Consider a cysteine on a helix, with greasy side chains beside it and a cluster of glutamates farther along. It belongs to our target, the ribosomal processing cysteine protease Prp from Eubacteriales, and an antibody Fv is modelled against that surface.

Here is the target: MIQVNVEKKQGNYRKFSIDGHAEYAEAGQDIVCAAVSALVINTINSIEEFTEDAFTCDCKDGMIQNWEFTSGVSDKAALLMDALVLGLENIEKSYGTEYLTVEVNEE

And here is the starting antibody: VH: QVQLQQSGPRLVRPSQTLSLTCAISGDSDDIDGLSWSWIRQSPSRGLEWLGRTFHLFMWFNDYAVSVKSRITVNPDTSRNQFTLQLNSVTPEDTALYYCARDTDYSDDDDDDYSDYWGQGTLVTVSS VL: QSALTQPASVSGSPGQSITISCTGTSSDVKALKKLNWYQQHPDKAPKVLLYEVSKRPSGVSSRFSGSKSGNTASLTISGLQAEDQADYHCSSYRRLFPYVFGGGTKLTVL

Modelled complex:
């Protein structure tokens, strides 16, 4: 099971963590891990490619323990983060919370 | 200190599969905490990144377009090593092959480079 | 599909400053933020010399400096010494992006 925590501040997603492990995943979990990984990789890559926004990623043990903007959040980056959260929530709805949970907290 | 120790055959015939192993030892992180690359070098083309394996919730591979149809990089966490397979080799694949540890992208220390390299394995493809 | 272009060779005399260029296409400007330089002596694996354009790992001499302008990064070696004779490679590395090397530059110290 993958647990996503996202923190929102002043209308923008600014920080997220993803905890979960695919090494022992059953067949359904493998599909969800692949989908989550693709969304996350594409979003981080897009922020680097299309924006000047700075961020840090504490990525250990094949997880994202903390990913966080260290600058302000540009309009393009905000849109990319909105798309990430939309995609993750849709995966949660489609496969169920036994595979993925997404929690969004307001700061 | 981290050491990357390469092993594998030095002579491969055309149309066969080139297979190399990179064993990781020393004061290293677990293999699934970092990115691991294969890079080759020839006098005519210089350094050429071939591909990498890394773990983000599952194992991923990224491969250079030039070899994508023929390459596989596999982690072996139980033996703390990773392997290269390059299918259907030709004499053009003759090169000095390196494995390398890529740094962790999560760090504020700006450590985005290959910080440890294997000793190199010269592989000749000929009949 | 060459992403990074380097001169094949450069030369200089001891004490001079020399510069090695690494040029990407106009689409590579973002990749140049994560541009690294490696030094490689004969029969040895490459060693990182600079990362993120201009940052030096511990133990690398301050004679080595880096800069970029537009889609070109530059490695400058001041006070050229005989042991600087080596091959120099630029690369653009980002863990979630394809890893790219330049063609390499052979530096000859006259």
């Amino acid at each position: 099971m993958i647990q996503v925590n996202v923190e929102k501040k002043q209308g923008n997603y600014r920080k997220f963590s993803i905890d979960g492990h695919a090494e022992y995943a059953e067949a359904g979990q493998d599909i969800v891990c692949a989908a989550v990984s693709a969304l996350v990789i594409n979003t981080i890559n897009s922020i680097e490619e299309f924006t000047e926004d700075a961020f840090t990623c504490d990525c250990k043990d094949g997880m994202i323990q903390n990913w966080e903007f260290t600058s302000g959040v540009s309009d393009k980056a905000a849109l990319l983060m909105d798309a990430l959260v939309l995609g993750l929530e849709n995966i949660e709805k489609s496969y169920g919370t036994e595979y993925l949970t997404v929690e969004v907290n307001e700061e | 200190q981290v050491q990357l120790q390469q092993s594998g055959p030095r002579l491969v015939r055309p149309s066969q599969t080139l297979s190399l192993t990179c064993a990781i030892s020393g004061d290293s992180d677990d293999i699934d905490g970092l990115s691991w690359s294969w890079i080759r070098q020839s006098p005519s083309r210089g350094l050429e990144w071939l591909g990498r394996t890394f773990h983000l919730f599952m194992w991923f591979n990224d491969y250079a377009v030039s070899v994508k149809s023929r390459i596989t990089v596999n982690p072996d966490t139980s033996r703390n090593q990773f392997t290269l397979q390059l299918n259907s080799v030709t004499p053009e694949d003759t090169a000095l092959y390196y494995c390398a540890r890529d740094t962790d992208y999560s760090d504020d220390d700006d450590d985005d480079y290959s910080d440890y390299w294997g000793q190199g394995t010269l592989v000749t493809v000929s009949s | 599909q060459s992403a990074l272009t380097q001169p094949a060779s450069v030369s200089g005399s001891p004490g001079q400053s020399i510069t090695i260029s690494c040029t990407g296409t106009s689409s590579d400007v973002k990749a140049l933020k994560k541009l690294n330089w490696y030094q490689q002596h004969p029969d040895k694996a490459p060693k990182v010399l600079l990362y993120e354009v201009s940052k030096r790992p511990s133990g690398v001499s301050s004679r080595f400096s880096g800069s970029k302008s537009g889609n070109t990064a530059s490695l400058t070696i001041s006070g050229l010494q005989a042991e600087d004779q080596a091959d120099y490679h630029c690369s653009s590395y980002r863990r979630l992006f394809p890893y790219v090397f330049g063609g390499g530059t052979k530096l000859t110290v006259l």

Every structure and binding effect we discuss is computed, not measured. Numbering runs sequentially along each chain, making our cysteine Cys33. Antibody residues are labelled heavy-chain or light-chain, and the rest are the target's. Each mutant is built on and compared with the best design so far, the template.

## Heavy-chain Tyr105Leu, light-chain Arg94Lys

In CDR-H3, heavy-chain Tyr105 rests against Cys59, while in CDR-L3, light-chain Arg94 forms a salt bridge with Glu49. Swapping in leucine and lysine is expected to make little difference. Both contacts survive, probably because one side chain stays hydrophobic and the other positive. We keep the template.

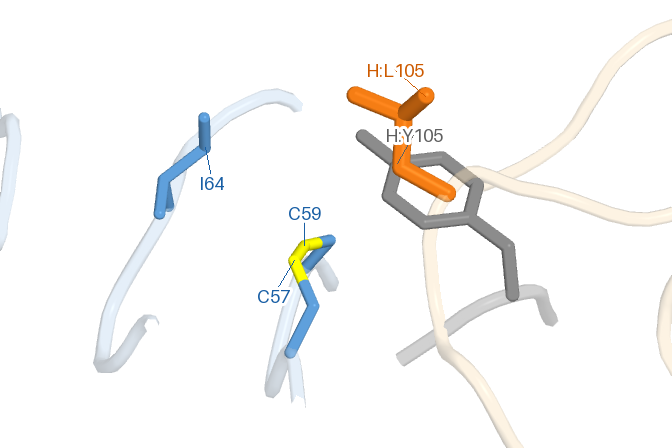
Heavy-chain Tyr105Leu, with the old side chain gray, the new one orange, and target Cys57, Cys59 and Ile64 blue. Only one of the repeated predictions is pictured each time, with dashes for its possible hydrogen bonds; the text counts only contacts that most of the models share.

## Heavy-chain Phe57Tyr, light-chain Arg94Glu

Heavy-chain Phe57, in CDR-H2, nestles against Ile18, Met63 and Ile64, with backbone hydrogen bonds to Ala22 and Gly62. We give it a hydroxyl and reverse the light-chain charge facing Glu49. The pair is expected to hurt and is dropped. No reliable binding arrangement emerges, so we can only suspect a buried hydroxyl, charge repulsion, or both.

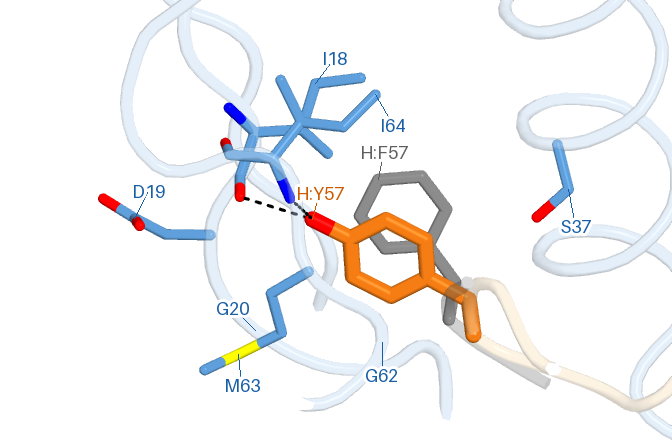
Heavy-chain Phe57Tyr among target residues including Ile18, Met63 and Ile64.

## Heavy-chain Ser106Thr, light-chain Phe97Trp

Here the CDR-H3 serine hydrogen-bonds to the backbone of Cys57, and the CDR-L3 phenylalanine lies against Asn45 and Glu48. Enlarging both leaves predicted binding about level, so the template stands. Threonine only grazes Cys57, while tryptophan leaves Glu48 but hydrogen-bonds to Asn45. Gains and losses may cancel.

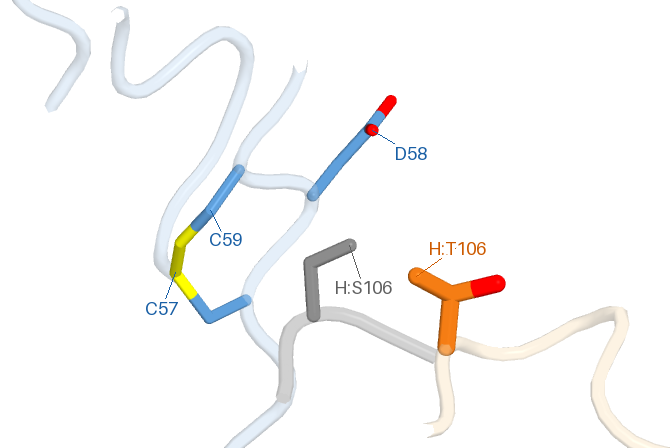
Heavy-chain Ser106Thr beside target Cys57, Asp58 and Cys59.

## Heavy-chain Tyr105Asn, light-chain Lys30Asn

Look now at light-chain Lys30 in CDR-L1. It touches Glu49, hydrogen-bonds to the Thr51 backbone and pairs with Glu52. Both it and the heavy-chain tyrosine on Cys59 become asparagine. This is expected to hurt, and we keep neither swap. The antibody cannot be placed with confidence; perhaps short, neutral amides replace neither the charge nor the packing.

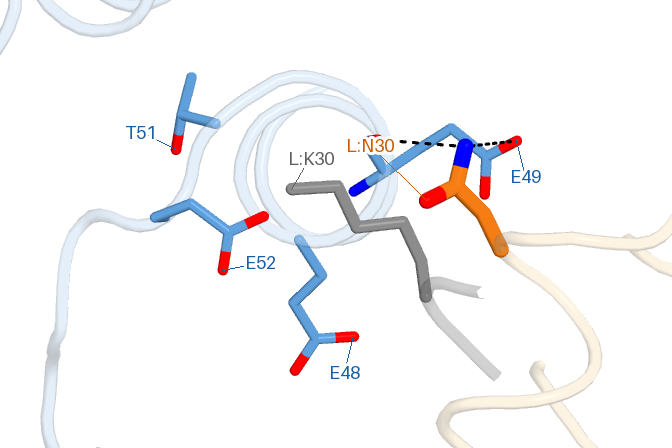
Light-chain Lys30Asn with target Glu48, Glu49, Thr51 and Glu52.

## Heavy-chain Ser106Arg

What if the serine bonded to Cys57 becomes a long, positive arginine? The expected effect is neutral, and the serine stays. Arginine merely brushes Cys57 and Asp58, forming no salt bridge despite the nearby acid.

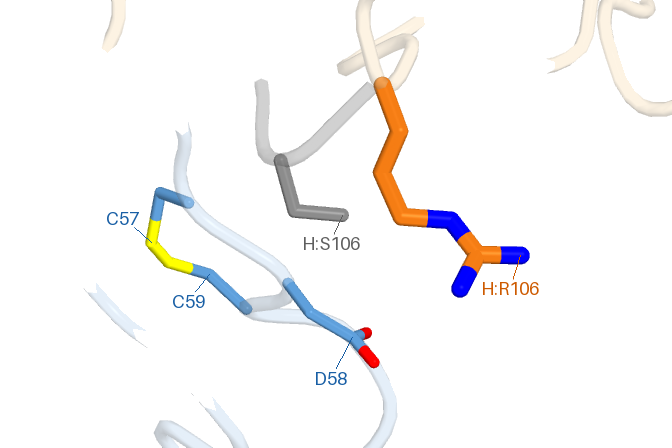
Heavy-chain Ser106Arg near target Cys57, Asp58 and Cys59.

## Heavy-chain Phe57Met and Phe60Trp

Back in CDR-H2, the ring against Ile18, Met63 and Ile64 becomes methionine, and the ring against Ser37 becomes tryptophan. Together they are expected to help, giving us a new template.

Methionine keeps Ile18, Met63 and the Gly62 backbone bond, gives up Ile64 and Ala22, and reaches Cys33, Val36 and Ser37. Tryptophan spreads across Ser37, Ala38 and Ile41. Meanwhile, heavy-chain Leu56 loses its bond to Ser37, and heavy-chain Met58 leaves Cys33. A flexible chain and a broad ring plausibly fit this helix better, though we cannot divide the credit.

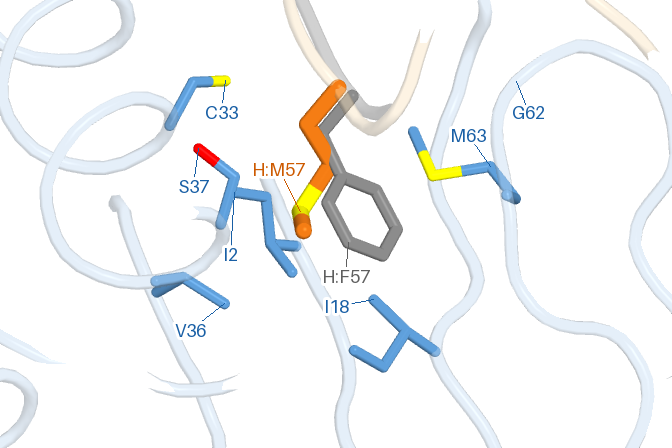
Heavy-chain Phe57Met amid target residues including Ile18, Cys33, Val36 and Met63.

## Heavy-chain Trp60Met, light-chain Lys30Tyr

Next, that tryptophan on the helix becomes methionine, and the lysine engaging Glu49, Thr51 and Glu52 becomes tyrosine. These swaps are expected to hurt, so we discard them. The antibody shifts, with methionine touching only Ser37 and tyrosine only Glu49. Lost helix coverage and polar bonds probably outweigh the contacts gained by heavy-chain Leu56 and Met58.

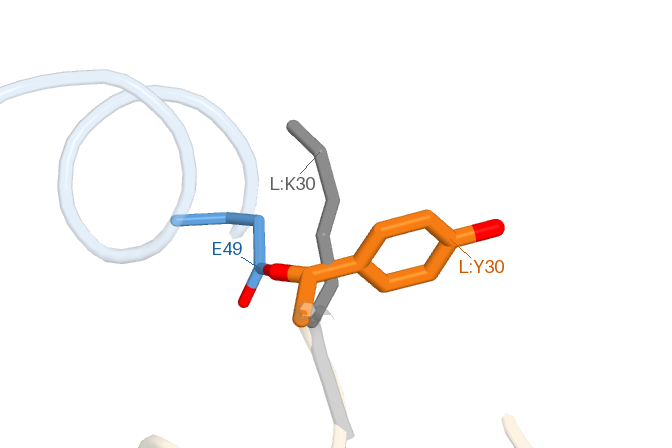
Light-chain Lys30Tyr by target Glu49, with the old antibody laid onto the new pose.

## Heavy-chain Asp32Ser and Asp108Thr

Both aspartates sit near like charges: the first, in CDR-H1, near Asp61, and the second, in CDR-H3, near Asp58. The first also makes a backbone bond to Gly62. Neutralizing them is expected neither to help nor to hurt, and the template holds. Serine preserves the backbone bond, and threonine finds no lasting partner. Perhaps those repulsions cost little.

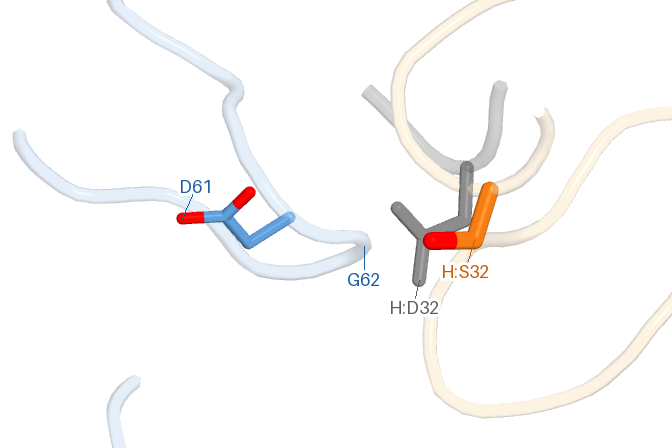
Heavy-chain Asp32Ser next to target Asp61 and Gly62.

## Heavy-chain Asp110Ile

This CDR-H3 aspartate has no stable contact with the target. With isoleucine there, predicted binding hardly moves, and we leave the swap behind. The new side chain just skims Glu48, apparently too lightly to matter.

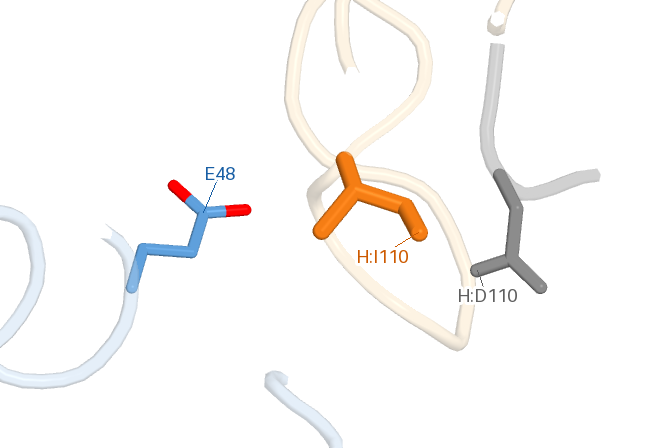
Heavy-chain Asp110Ile near target Glu48, with the old antibody superimposed on the new pose.

## Heavy-chain His55Tyr, light-chain Lys34Tyr

The CDR-H2 histidine leans on Gly62, while the CDR-L1 lysine has no steady partner. Making both tyrosine is expected to help, and this mutant becomes the template. The heavy-chain ring stays on Gly62, and the light-chain ring meets Glu48. That added packing may explain the gain, although neither swap is tested alone. Notice the price: heavy-chain Asp32 and light-chain Lys30 lose hydrogen bonds to Gly62 and Glu49 respectively, and light-chain Lys33 loses its Glu52 salt bridge.

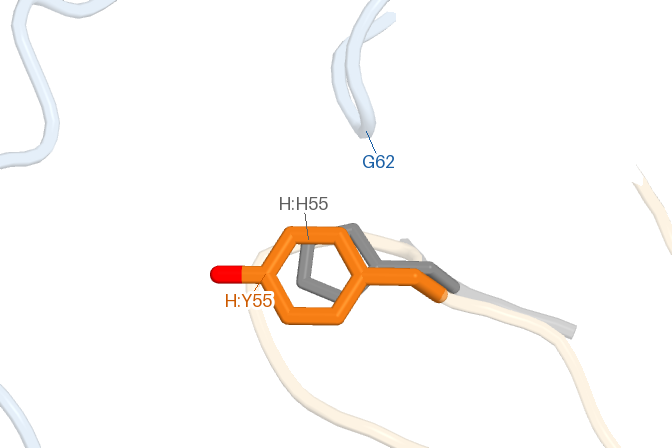
Heavy-chain His55Tyr beside target Gly62.

## Heavy-chain Ser106Thr

By now this serine is only just in contact with Cys57. Threonine on its own brings no clear change in expected binding and is not retained. It settles against Cys59, but this position seems fairly indifferent among serine, threonine and arginine.

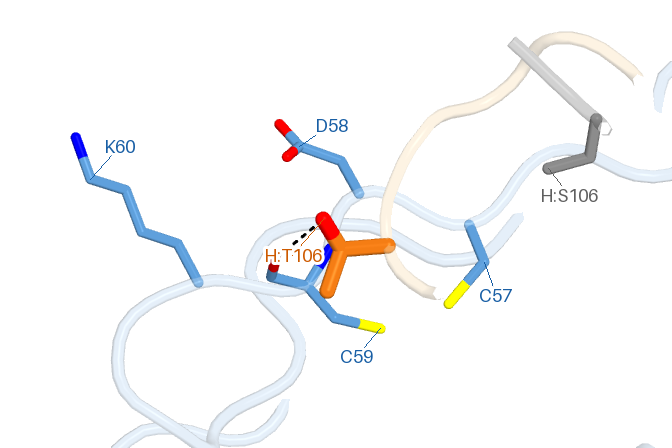
Heavy-chain Ser106Thr with target Cys57 through Lys60, the old antibody overlaid on the new pose.

## Light-chain Leu96Phe

In the template, this CDR-L3 leucine touches Ile44. Phenylalanine is expected to help, and we carry it forward. It spans Ile41 and Ile44 and makes a backbone hydrogen bond to Asn45, restoring contacts the leucine had at the start. Heavy-chain Leu56 also comes to rest on Ser37. Here one swap earns the credit, probably because the larger ring covers the helix's hydrophobic face more fully.

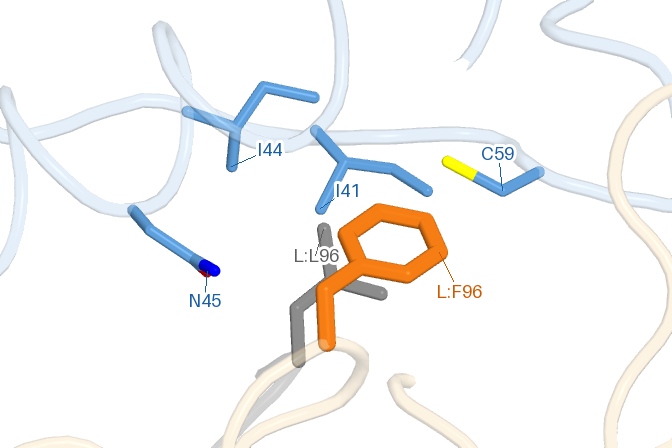
Light-chain Leu96Phe with target Ile41, Ile44, Asn45 and Cys59.

## Heavy-chain Asp29Ile and Asp108Thr

Neither aspartate, in CDR-H1 or CDR-H3, holds a steady target contact. Replacing both is expected to hurt, so the template remains. The new residues find no partners either. Light-chain Tyr34 gains a hydrogen bond to Glu48 and heavy-chain Leu56 leaves Ser37, but the contacts offer no clear explanation.

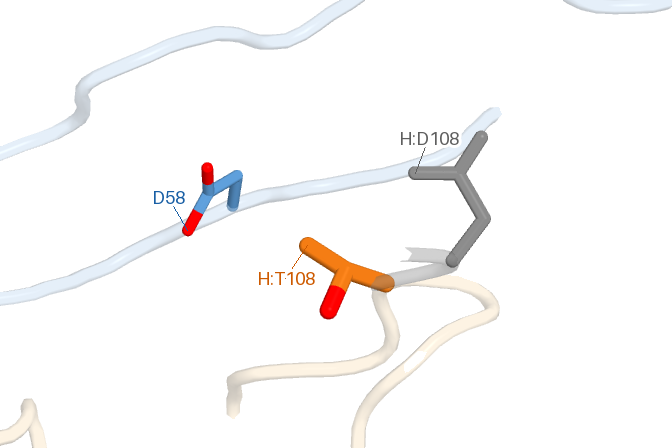
Heavy-chain Asp108Thr near target Asp58.

## Heavy-chain Asp108Thr

Now we swap only the unengaged CDR-H3 aspartate. Predicted binding is essentially unchanged, and we keep the template. Threonine again stays out of the interface. That points to heavy-chain Asp29Ile, alone or in combination, as the previous mutant's problem, possibly through loop shape.

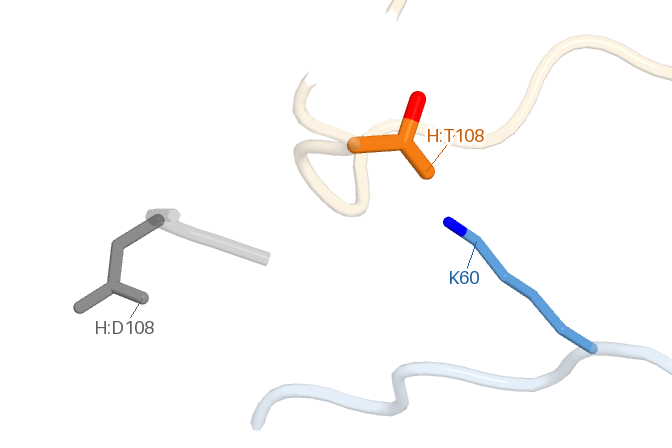
Heavy-chain Asp108Thr near target Lys60, with the old antibody placed over the new pose.

## What Prp asks of a binder

Our best design carries heavy-chain His55Tyr, Phe57Met and Phe60Trp, with light-chain Lys34Tyr and Leu96Phe. It is predicted to bind far better than the start, with moderate confidence in the modelled interface.

Here is its sequence: VH: QVQLQQSGPRLVRPSQTLSLTCAISGDSDDIDGLSWSWIRQSPSRGLEWLGRTFYLMMWWNDYAVSVKSRITVNPDTSRNQFTLQLNSVTPEDTALYYCARDTDYSDDDDDDYSDYWGQGTLVTVSS VL: QSALTQPASVSGSPGQSITISCTGTSSDVKALKYLNWYQQHPDKAPKVLLYEVSKRPSGVSSRFSGSKSGNTASLTISGLQAEDQADYHCSSYRRFFPYVFGGGTKLTVL

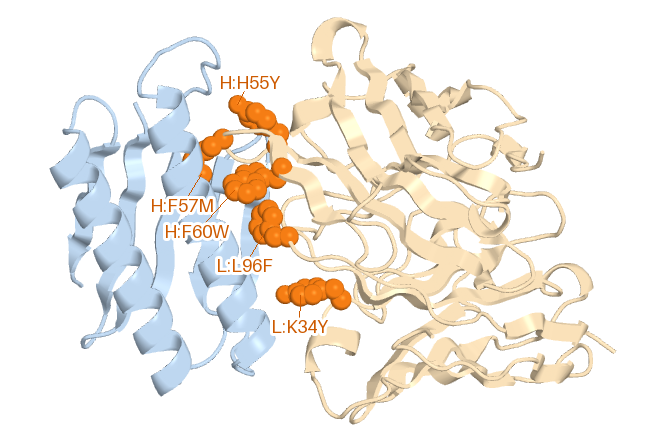
The final complex, target pale blue and antibody pale orange, with changed side chains as orange spheres.

So what do the predictions favor? Above all, hydrophobic coverage of the helix. Heavy-chain position 57 takes a flexible methionine reaching Ile2, Ile18, Cys33 and Val36, paired with a broad tryptophan at 60. Heavy-chain Phe54 and Leu56 flank Ile41, and light-chain Phe96 extends the cover to Ile44. The predictions also favor paired tyrosines at heavy-chain 55 and light-chain 34, and positive side chains at light-chain 30 and 94, facing the glutamates.

They argue against removing those charges, adding a hydroxyl at heavy-chain 57, shrinking heavy-chain 60, or placing asparagine at heavy-chain 105 or isoleucine at heavy-chain 29, though each warning comes from a double swap. And they offer little reward for the swaps tried at heavy-chain 106, 108 and 110, on the fringe of the interface.